# Design review: a minibinder against a Bacillus DUF3888 protein

The binder covers a surface of the Bacillus cereus group DUF3888 domain-containing protein made of a largely hydrophobic N-terminal helix and neighbouring loops that mix nonpolar, polar and acidic side chains.

Target sequence: MIRYLPFILESTDNKLFMCERITDIKRLGGNNRQHELTIEVVTFEQAHSPPYNLIRITLTDPPPEEIKVTNVKRKENLSIQQLNKHCRK

The starting design has 93 residues and meets this surface with its first and third helices.

Starting sequence: GLYEELQKIIKEYQKGHRKYRRNMSKLRRKIRKNPGSLKYRRKLNRNKRRFRRFLKKIKNKLKKFKKKKGAKPYLYEIGVLQRILSSDEDELQ

Predicted structure:
Amino acid sequence: MIRYLPFILESTDNKLFMCERITDIKRLGGNNRQHELTIEVVTFEQAHSPPYNLIRITLTDPPPEEIKVTNVKRKENLSIQQLNKHCRK
Amino acid sequence: GLYEELQKIIKEYQKGHRKYRRNMSKLRRKIRKNPGSLKYRRKLNRNKRRFRRFLKKIKNKLKKFKKKKGAKPYLYEIGVLQRILSSDEDELQ
């Protein structure tokens, strides 16, 4: 997860985030080191304030090539119940 | 206010990170076209050193921000940024 944090920040329009999860990992082609990941985070406003948005990020990690964000989807304005469910491990 | 100050730090970081990534992308392409080039490998290492110094600057600004009165509500935000800076530092090793 730590490796992807700078690219997550770029994808959230500089909004800070919490509850980072890797929800899917796929191997790309025949290369064991190349992967596609789906990551979900929850963004918040100043001092952890709402609205809370769920951001789903798809990125490729294809060494020796650069990490690339390939898709970003947003679910805006999570309810408290949705937030708690997502952030529970 | 303090939140606007934190947002300025975030924006400064993003500008520096995008510049570093653009320069690295250009240099990697040139090295692929000329793999034995000491010139481009030296430029790549110089770019890494410049970014390392930049990260130290951002890190210091964040440390000063953390010490200010009223920073307590933003401790989680500071922690996220500190993890992001650590990610970049690990990649430079």
């Amino acid at each position: 997860m730590i490796r992807y944090l700078p690219f997550i920040l770029e994808s959230t329009d500089n909004k800070l985030f919490m509850c980072e999860r890797i929800t899917d990992i796929k191997r790309l082609g025949g290369n064991n080191r190349q992967h596609e990941l789906t990551i979900e985070v929850v963004t918040f406003e100043q001092a952890h304030s709402p609205p809370y948005n769920l951001i789903r990020i798809t990125l490729t990690d294809p060494p020796p090539e650069e990490i690339k964000v390939t898709n970003v989807k947003r679910k805006e304005n999570l309810s408290i119940q949705q937030l708690n469910k997502h952030c529970r491990k | 206010g303090l939140y606007e100050e934190l947002q300025k730090i975030i924006k400064e970081y993003q500008k520096g990170h995008r510049k570093y990534r653009r320069n690295m992308s250009k240099l990697r392409r040139k090295i692929r076209k000329n793999p034995g080039s000491l010139k481009y490998r030296r430029k790549l290492n110089r770019n890494k050193r410049r970014f390392r110094r930049f990260l130290k600057k951002i890190k210091n600004k964040l440390k000063k921000f953390k010490k200010k009165k009223g920073a307590k509500p933003y401790l989680y935000e500071i922690g996220v940024l500190q993890r992001i800076l650590s990610s970049d530092e690990d990649e430079l090793q």

All structures and outcomes here are computed from predicted complexes and their interfaces, not measured. Each variant is built on and compared with the reference, the best design so far. Residues are the binder's unless marked as the target's.

## The target's helix and the loop around its Ala47

The first variant has tryptophan in place of His17, which grazes target Pro6, and proline in place of Glu77, which lies against target Leu16 and Phe44 and hydrogen-bonds to the backbone of target Ala47 and His48. The modelled interface improves, and both mutations are kept. Trp17 covers target Pro6, Phe7 and Glu10, while Pro77 rests on target Phe44 and Ala47. Better nonpolar packing probably outweighs contacts lost at Val80 and Leu81, though neither mutation can be credited alone.

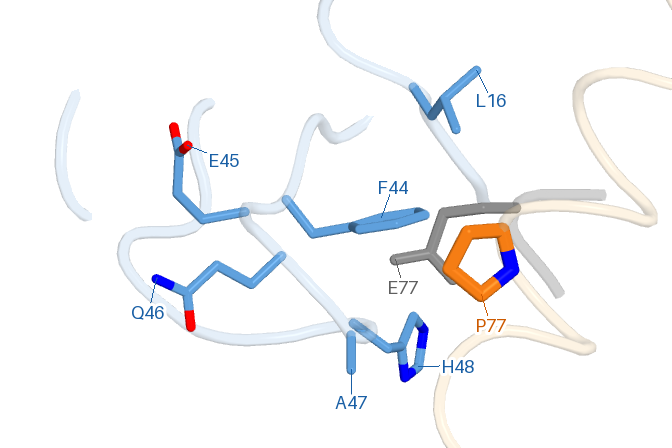
Proline (orange) in place of Glu77 (gray), with target residues including Phe44, Ala47 and His48 in blue. These views use one predicted model apiece and draw its polar contacts as dashes; the discussion ignores those that don't recur across predictions.

Arg21 touches target Phe7, Glu66 and Ile67, and Ile84 sits among target Leu5, Pro6, Leu9 and Phe17. With glycine in place of Arg21 and phenylalanine in place of Ile84, the modelled interface deteriorates sharply, and the binder cannot be placed reliably. Glycine may weaken the helix, or the ring may overfill the hydrophobic patch.

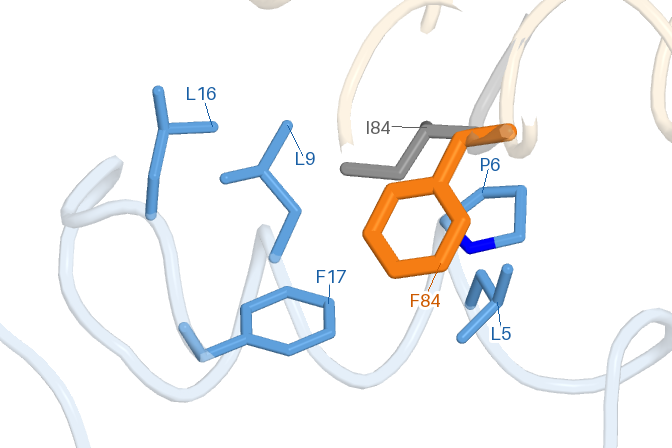
Phenylalanine in place of Ile84, overlaid on the reference pose near target Leu5, Pro6, Leu9 and Phe17.

Lysine in place of Pro73 changes a residue that only brushes target Ala47. The modelled interface improves, and Lys73 joins the reference. Its own contact stays marginal, but Tyr74 gains a hydrogen bond to target Gln46, suggesting a local backbone adjustment.

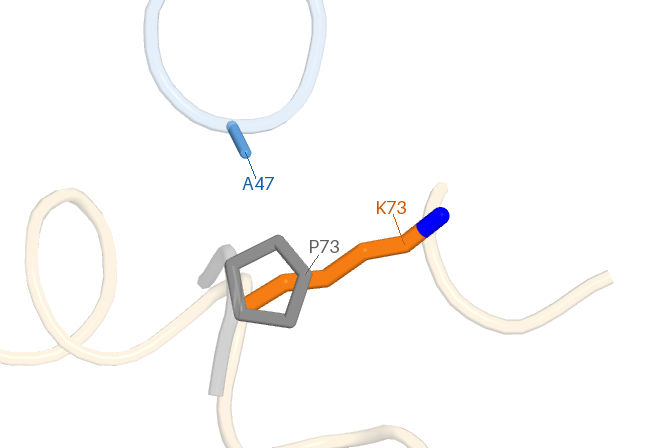
Lysine in place of Pro73, beside target Ala47.

Tyrosine in place of Trp17 alters the ring covering target Pro6, Phe7 and Glu10. The modelled interface deteriorates greatly, leaving no dependable pose. A smaller ring tipped with a hydroxyl may fit this surface poorly.

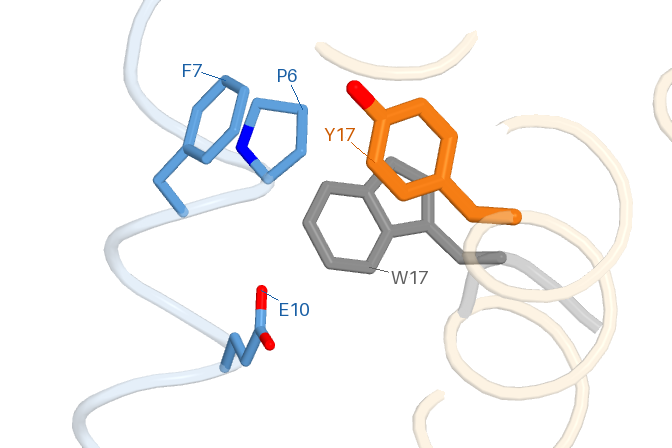
Tyrosine in place of Trp17, with target Pro6, Phe7 and Glu10.

The next variant puts leucine in place of both Tyr3, which rests on target Gln46, and Gln14, which touches target Glu10 and hydrogen-bonds to target Asn14. The modelled interface deteriorates severely, and the binder's position becomes uncertain. Lost polar groups could matter at either site.

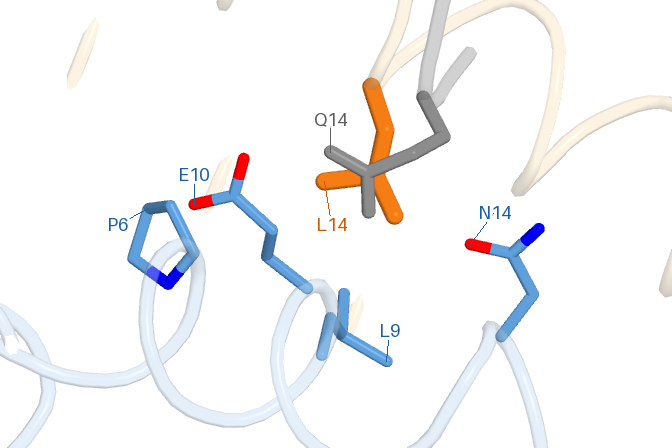
Leucine in place of Gln14, near target Leu9, Glu10 and Asn14.

Isoleucine in place of Tyr3, the neighbour of target Gln46, comes with leucine in place of Tyr76, which nestles against target Met18, Phe44 and His48. Deterioration of the modelled interface is large, and no convincing pose emerges. Smaller aliphatic side chains may fail to replace one or both rings.

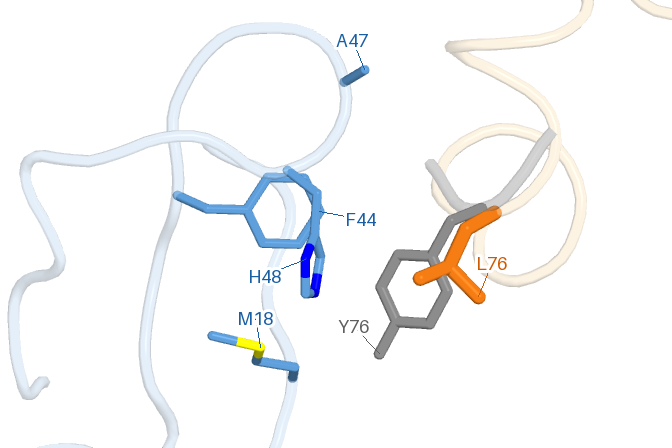
Leucine in place of Tyr76, overlaid on the reference pose near target Met18, Phe44 and His48.

## The target's N-terminus and the loop after its helix

Arg83 leans on target Leu5 and forms a salt bridge with target Glu20. With asparagine in place of Arg83, the modelled interface deteriorates markedly. Asn83 hardly reaches target Leu5, the bridge disappears, and Tyr74 loses its hydrogen bond. Length and positive charge both appear useful here.

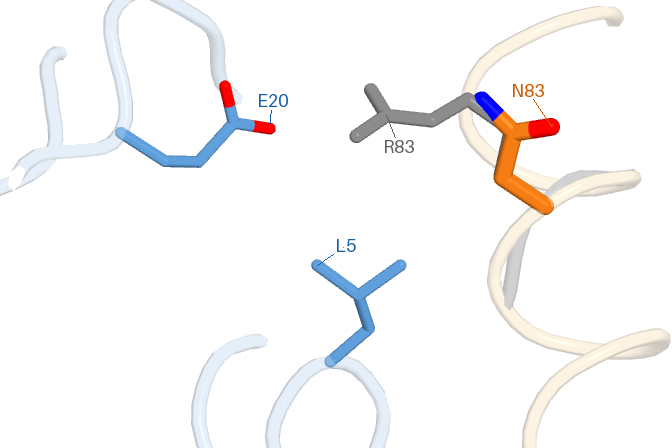
Asparagine in place of Arg83, with target Leu5 and Glu20.

Glycine in place of Ser87 changes a residue that fits against target Ile2 and Pro6 and hydrogen-bonds to the former's backbone. The modelled interface deteriorates. Gly87 keeps only a faint contact with target Ile2, and Tyr74's hydrogen bond also goes. The missing hydroxyl is a likely cause.

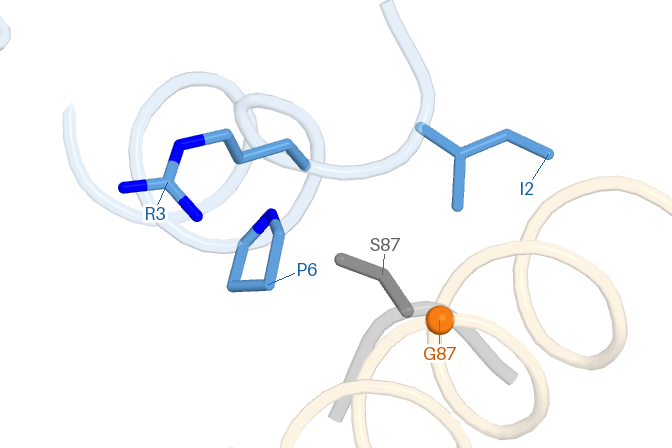
Glycine in place of Ser87, near target Ile2, Arg3 and Pro6.

Another variant has leucine in place of Gln7, which has no consistent partner, and glycine in place of Ile10, which contacts target Leu9, Asn14 and Leu16. The modelled interface deteriorates steeply, with no trustworthy placement. Lost packing and helix stability at position 10 are plausible causes, but Leu7 may contribute.

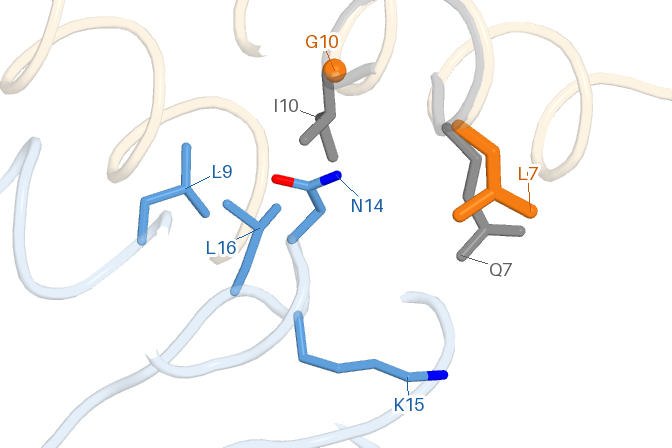
Glycine in place of Ile10 and leucine in place of Gln7, overlaid on the reference pose near target Leu9, Asn14 and Leu16.

Alanine in place of Asp88, which skims target Pro6, accompanies histidine in place of Glu91, which forms a salt bridge with target Arg3. The modelled interface improves, and both are carried forward. Ala88 remains peripheral, while His91 lies against target Arg3 and Phe7 and hydrogen-bonds to that arginine's backbone. Trp17 gains a hydrogen bond to target Glu10, Arg18 trades its salt bridge with that residue for a backbone hydrogen bond, and Gln14 bonds to the backbone of target Leu9. Together the mutations seem to seat the binder better along the target helix.

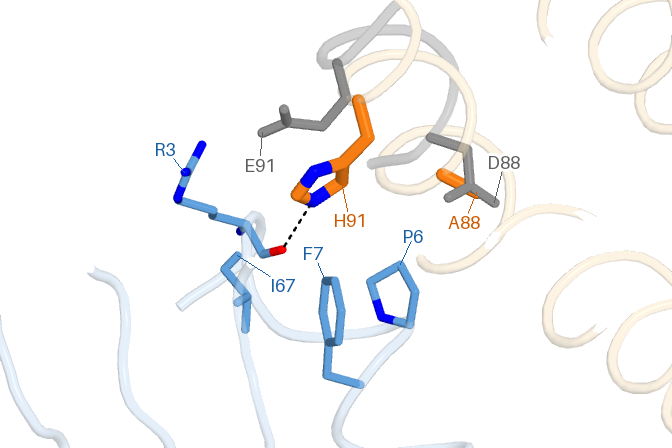
Histidine in place of Glu91 and alanine in place of Asp88, near target Arg3, Pro6 and Phe7.

## Along the face of the target helix

Phenylalanine in place of Trp17 replaces the ring that spans target Pro6, Phe7 and Glu10 and now hydrogen-bonds to the glutamate. The modelled interface deteriorates. Phe17 keeps the same neighbours, but the hydrogen bonds from positions 17 and 18 vanish, suggesting that the indole nitrogen matters alongside ring size.

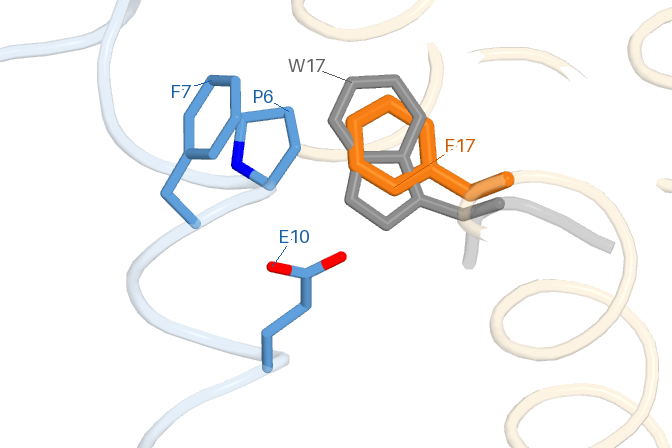
Phenylalanine in place of Trp17, with target Pro6, Phe7 and Glu10.

Lys11 scarcely meets target Asn14. With isoleucine in place of Lys11, the modelled interface is essentially unchanged, and the reference stands. Ile11 makes equally little contact, which probably explains the tolerance.

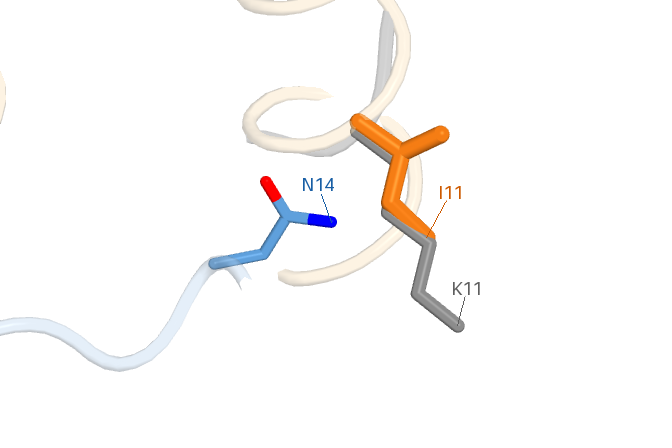
Isoleucine in place of Lys11, beside target Asn14.

Gln14 contacts target Leu9 and Asn14, hydrogen-bonding to the leucine's backbone. Methionine in place of Gln14 leaves the modelled interface about level and is not adopted. Met14 lies along target Leu9, Glu10 and Asn14, so packing may offset the lost bond.

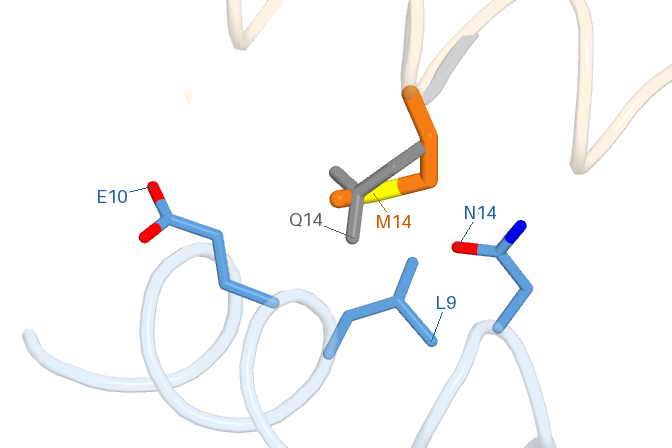
Methionine in place of Gln14, with target Leu9, Glu10 and Asn14.

Phenylalanine goes in place of both Val80, which touches target Leu16, and His91, which engages target Arg3 and Phe7. The modelled interface deteriorates substantially. Phe80 meets target Leu5 and Phe17 instead, Phe91 retains only target Phe7, and Tyr3, Arg32 and Tyr74 lose contacts. Extra bulk at either site may disturb the wider fit.

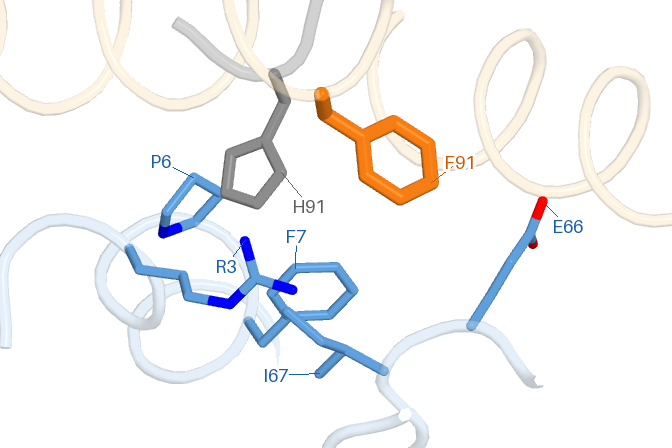
Phenylalanine in place of His91, near target Arg3, Pro6 and Phe7.

With arginine in place of Lys11, at the fringe of target Asn14, the modelled interface holds steady and lysine stays. Arg11 is just as peripheral, consistent with a position that contributes little.

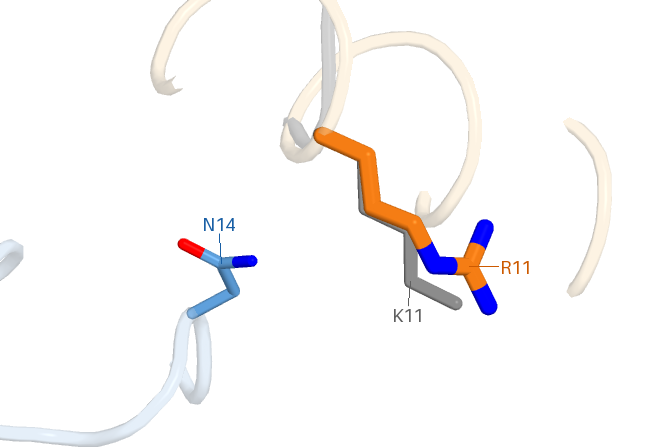
Arginine in place of Lys11, beside target Asn14.

## The outer loops and the ends of the target helix

Glutamate in place of Tyr74, which contacts target Gln46 and Ala47, is paired with leucine in place of Pro77, which rests on target Phe44 and Ala47. The modelled interface deteriorates heavily. Glu74 finds no stable partner, Leu77 meets target Leu16 and Phe44, and Tyr3 loses a backbone hydrogen bond to target Gln46. The pair probably loosens the hold on this loop.

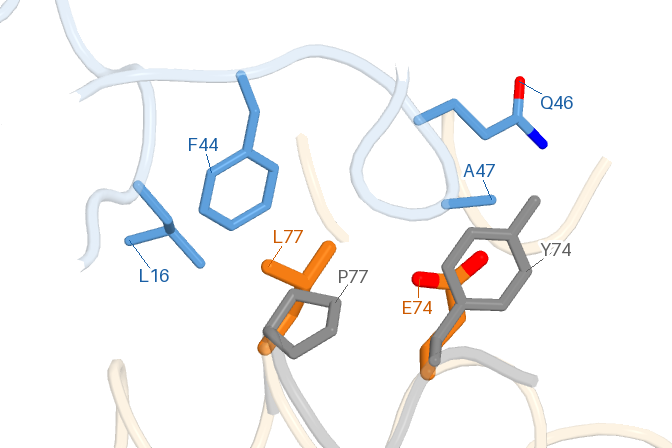
Leucine in place of Pro77 and glutamate in place of Tyr74, with target Leu16, Phe44, Gln46 and Ala47.

Glutamate in place of Arg28 reverses a charge that lightly touches target Glu66. The modelled interface shows little overall change, so the reference remains. Glu28 sits near that like charge and Arg32 loses its salt bridge to target Glu65, suggesting that this acidic edge carries little weight.

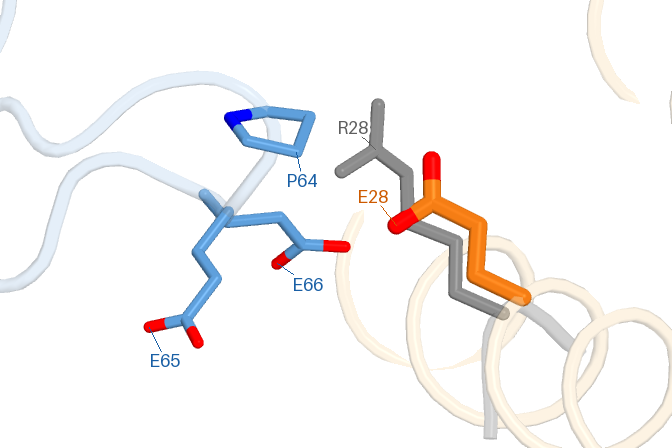
Glutamate in place of Arg28, near target Pro64, Glu65 and Glu66.

Methionine in place of Arg28, at the edge of target Glu66, is combined with arginine in place of Tyr76, the ring against target Met18, Phe44 and His48. The modelled interface deteriorates sharply. Neither new residue holds a steady contact, and the binder shifts. Since position 28 tolerates charge reversal, losing Tyr76 is the likelier cause, though it is not isolated.

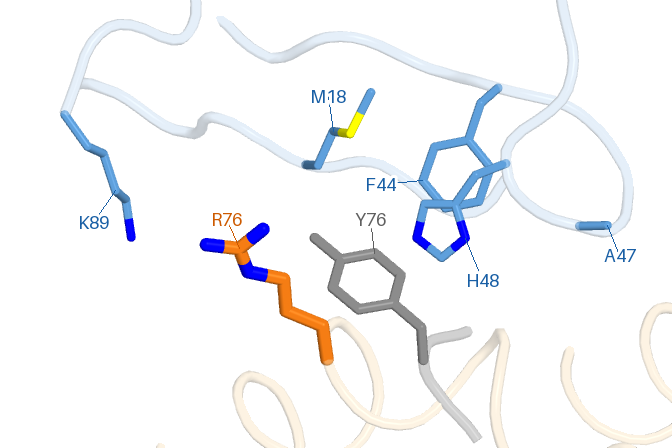
Arginine in place of Tyr76, near target Met18, Phe44 and His48.

Methionine in place of Gln14, which bonds to the backbone of target Leu9, returns alongside asparagine in place of Ser87, which bonds to that of target Ile2. The modelled interface deteriorates greatly, and the pose becomes unreliable. Met14 alone is neutral, which points to Asn87, perhaps too large for the serine's site, or to the combination.

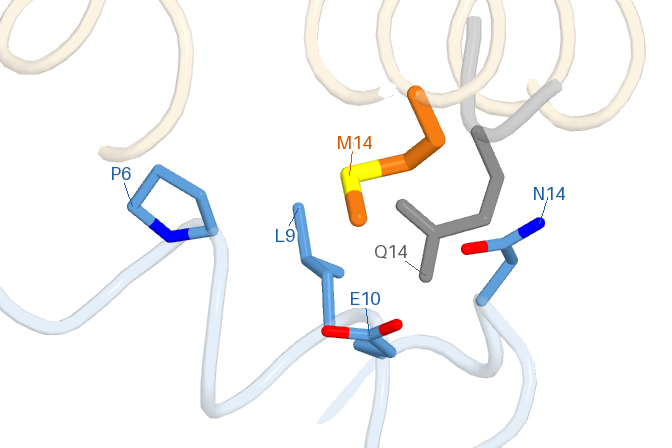
Methionine in place of Gln14, near target Pro6, Leu9, Glu10 and Asn14.

## The whole interface

The best design carries Trp17, Lys73, Pro77, Ala88 and His91. Its modelled interface improves greatly on the start and is predicted with confidence.

Final sequence: GLYEELQKIIKEYQKGWRKYRRNMSKLRRKIRKNPGSLKYRRKLNRNKRRFRRFLKKIKNKLKKFKKKKGAKKYLYPIGVLQRILSSAEDHLQ

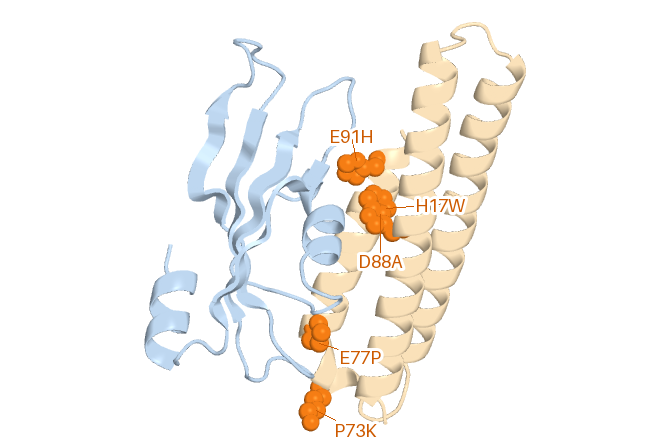
The final complex, with the target pale blue, the binder pale orange and side chains that differ from the start as orange spheres.

Along the target helix, the predictions favor tryptophan at 17 over target Pro6, Phe7 and Glu10, a small hydrogen-bonding residue at 87 beside target Ile2, and a long, positive side chain at 83 reaching target Glu20. Paired mutations suggest, less firmly, histidine at 91 with alanine at 88, and branched aliphatic residues at 10, 80 and 84 against target Leu9, Leu16 and Phe17.

At the loop from target Phe44 to His48, they favor lysine over proline at 73 and, again from paired mutations, tyrosines at 3, 74 and 76 with a compact proline at 77. Positions 11 and 28 appear permissive, and 14 accepts methionine. The predictions argue against glycine at helical contact sites, smaller rings at 17, removing those tyrosines, and extra bulk along the third helix's contact face.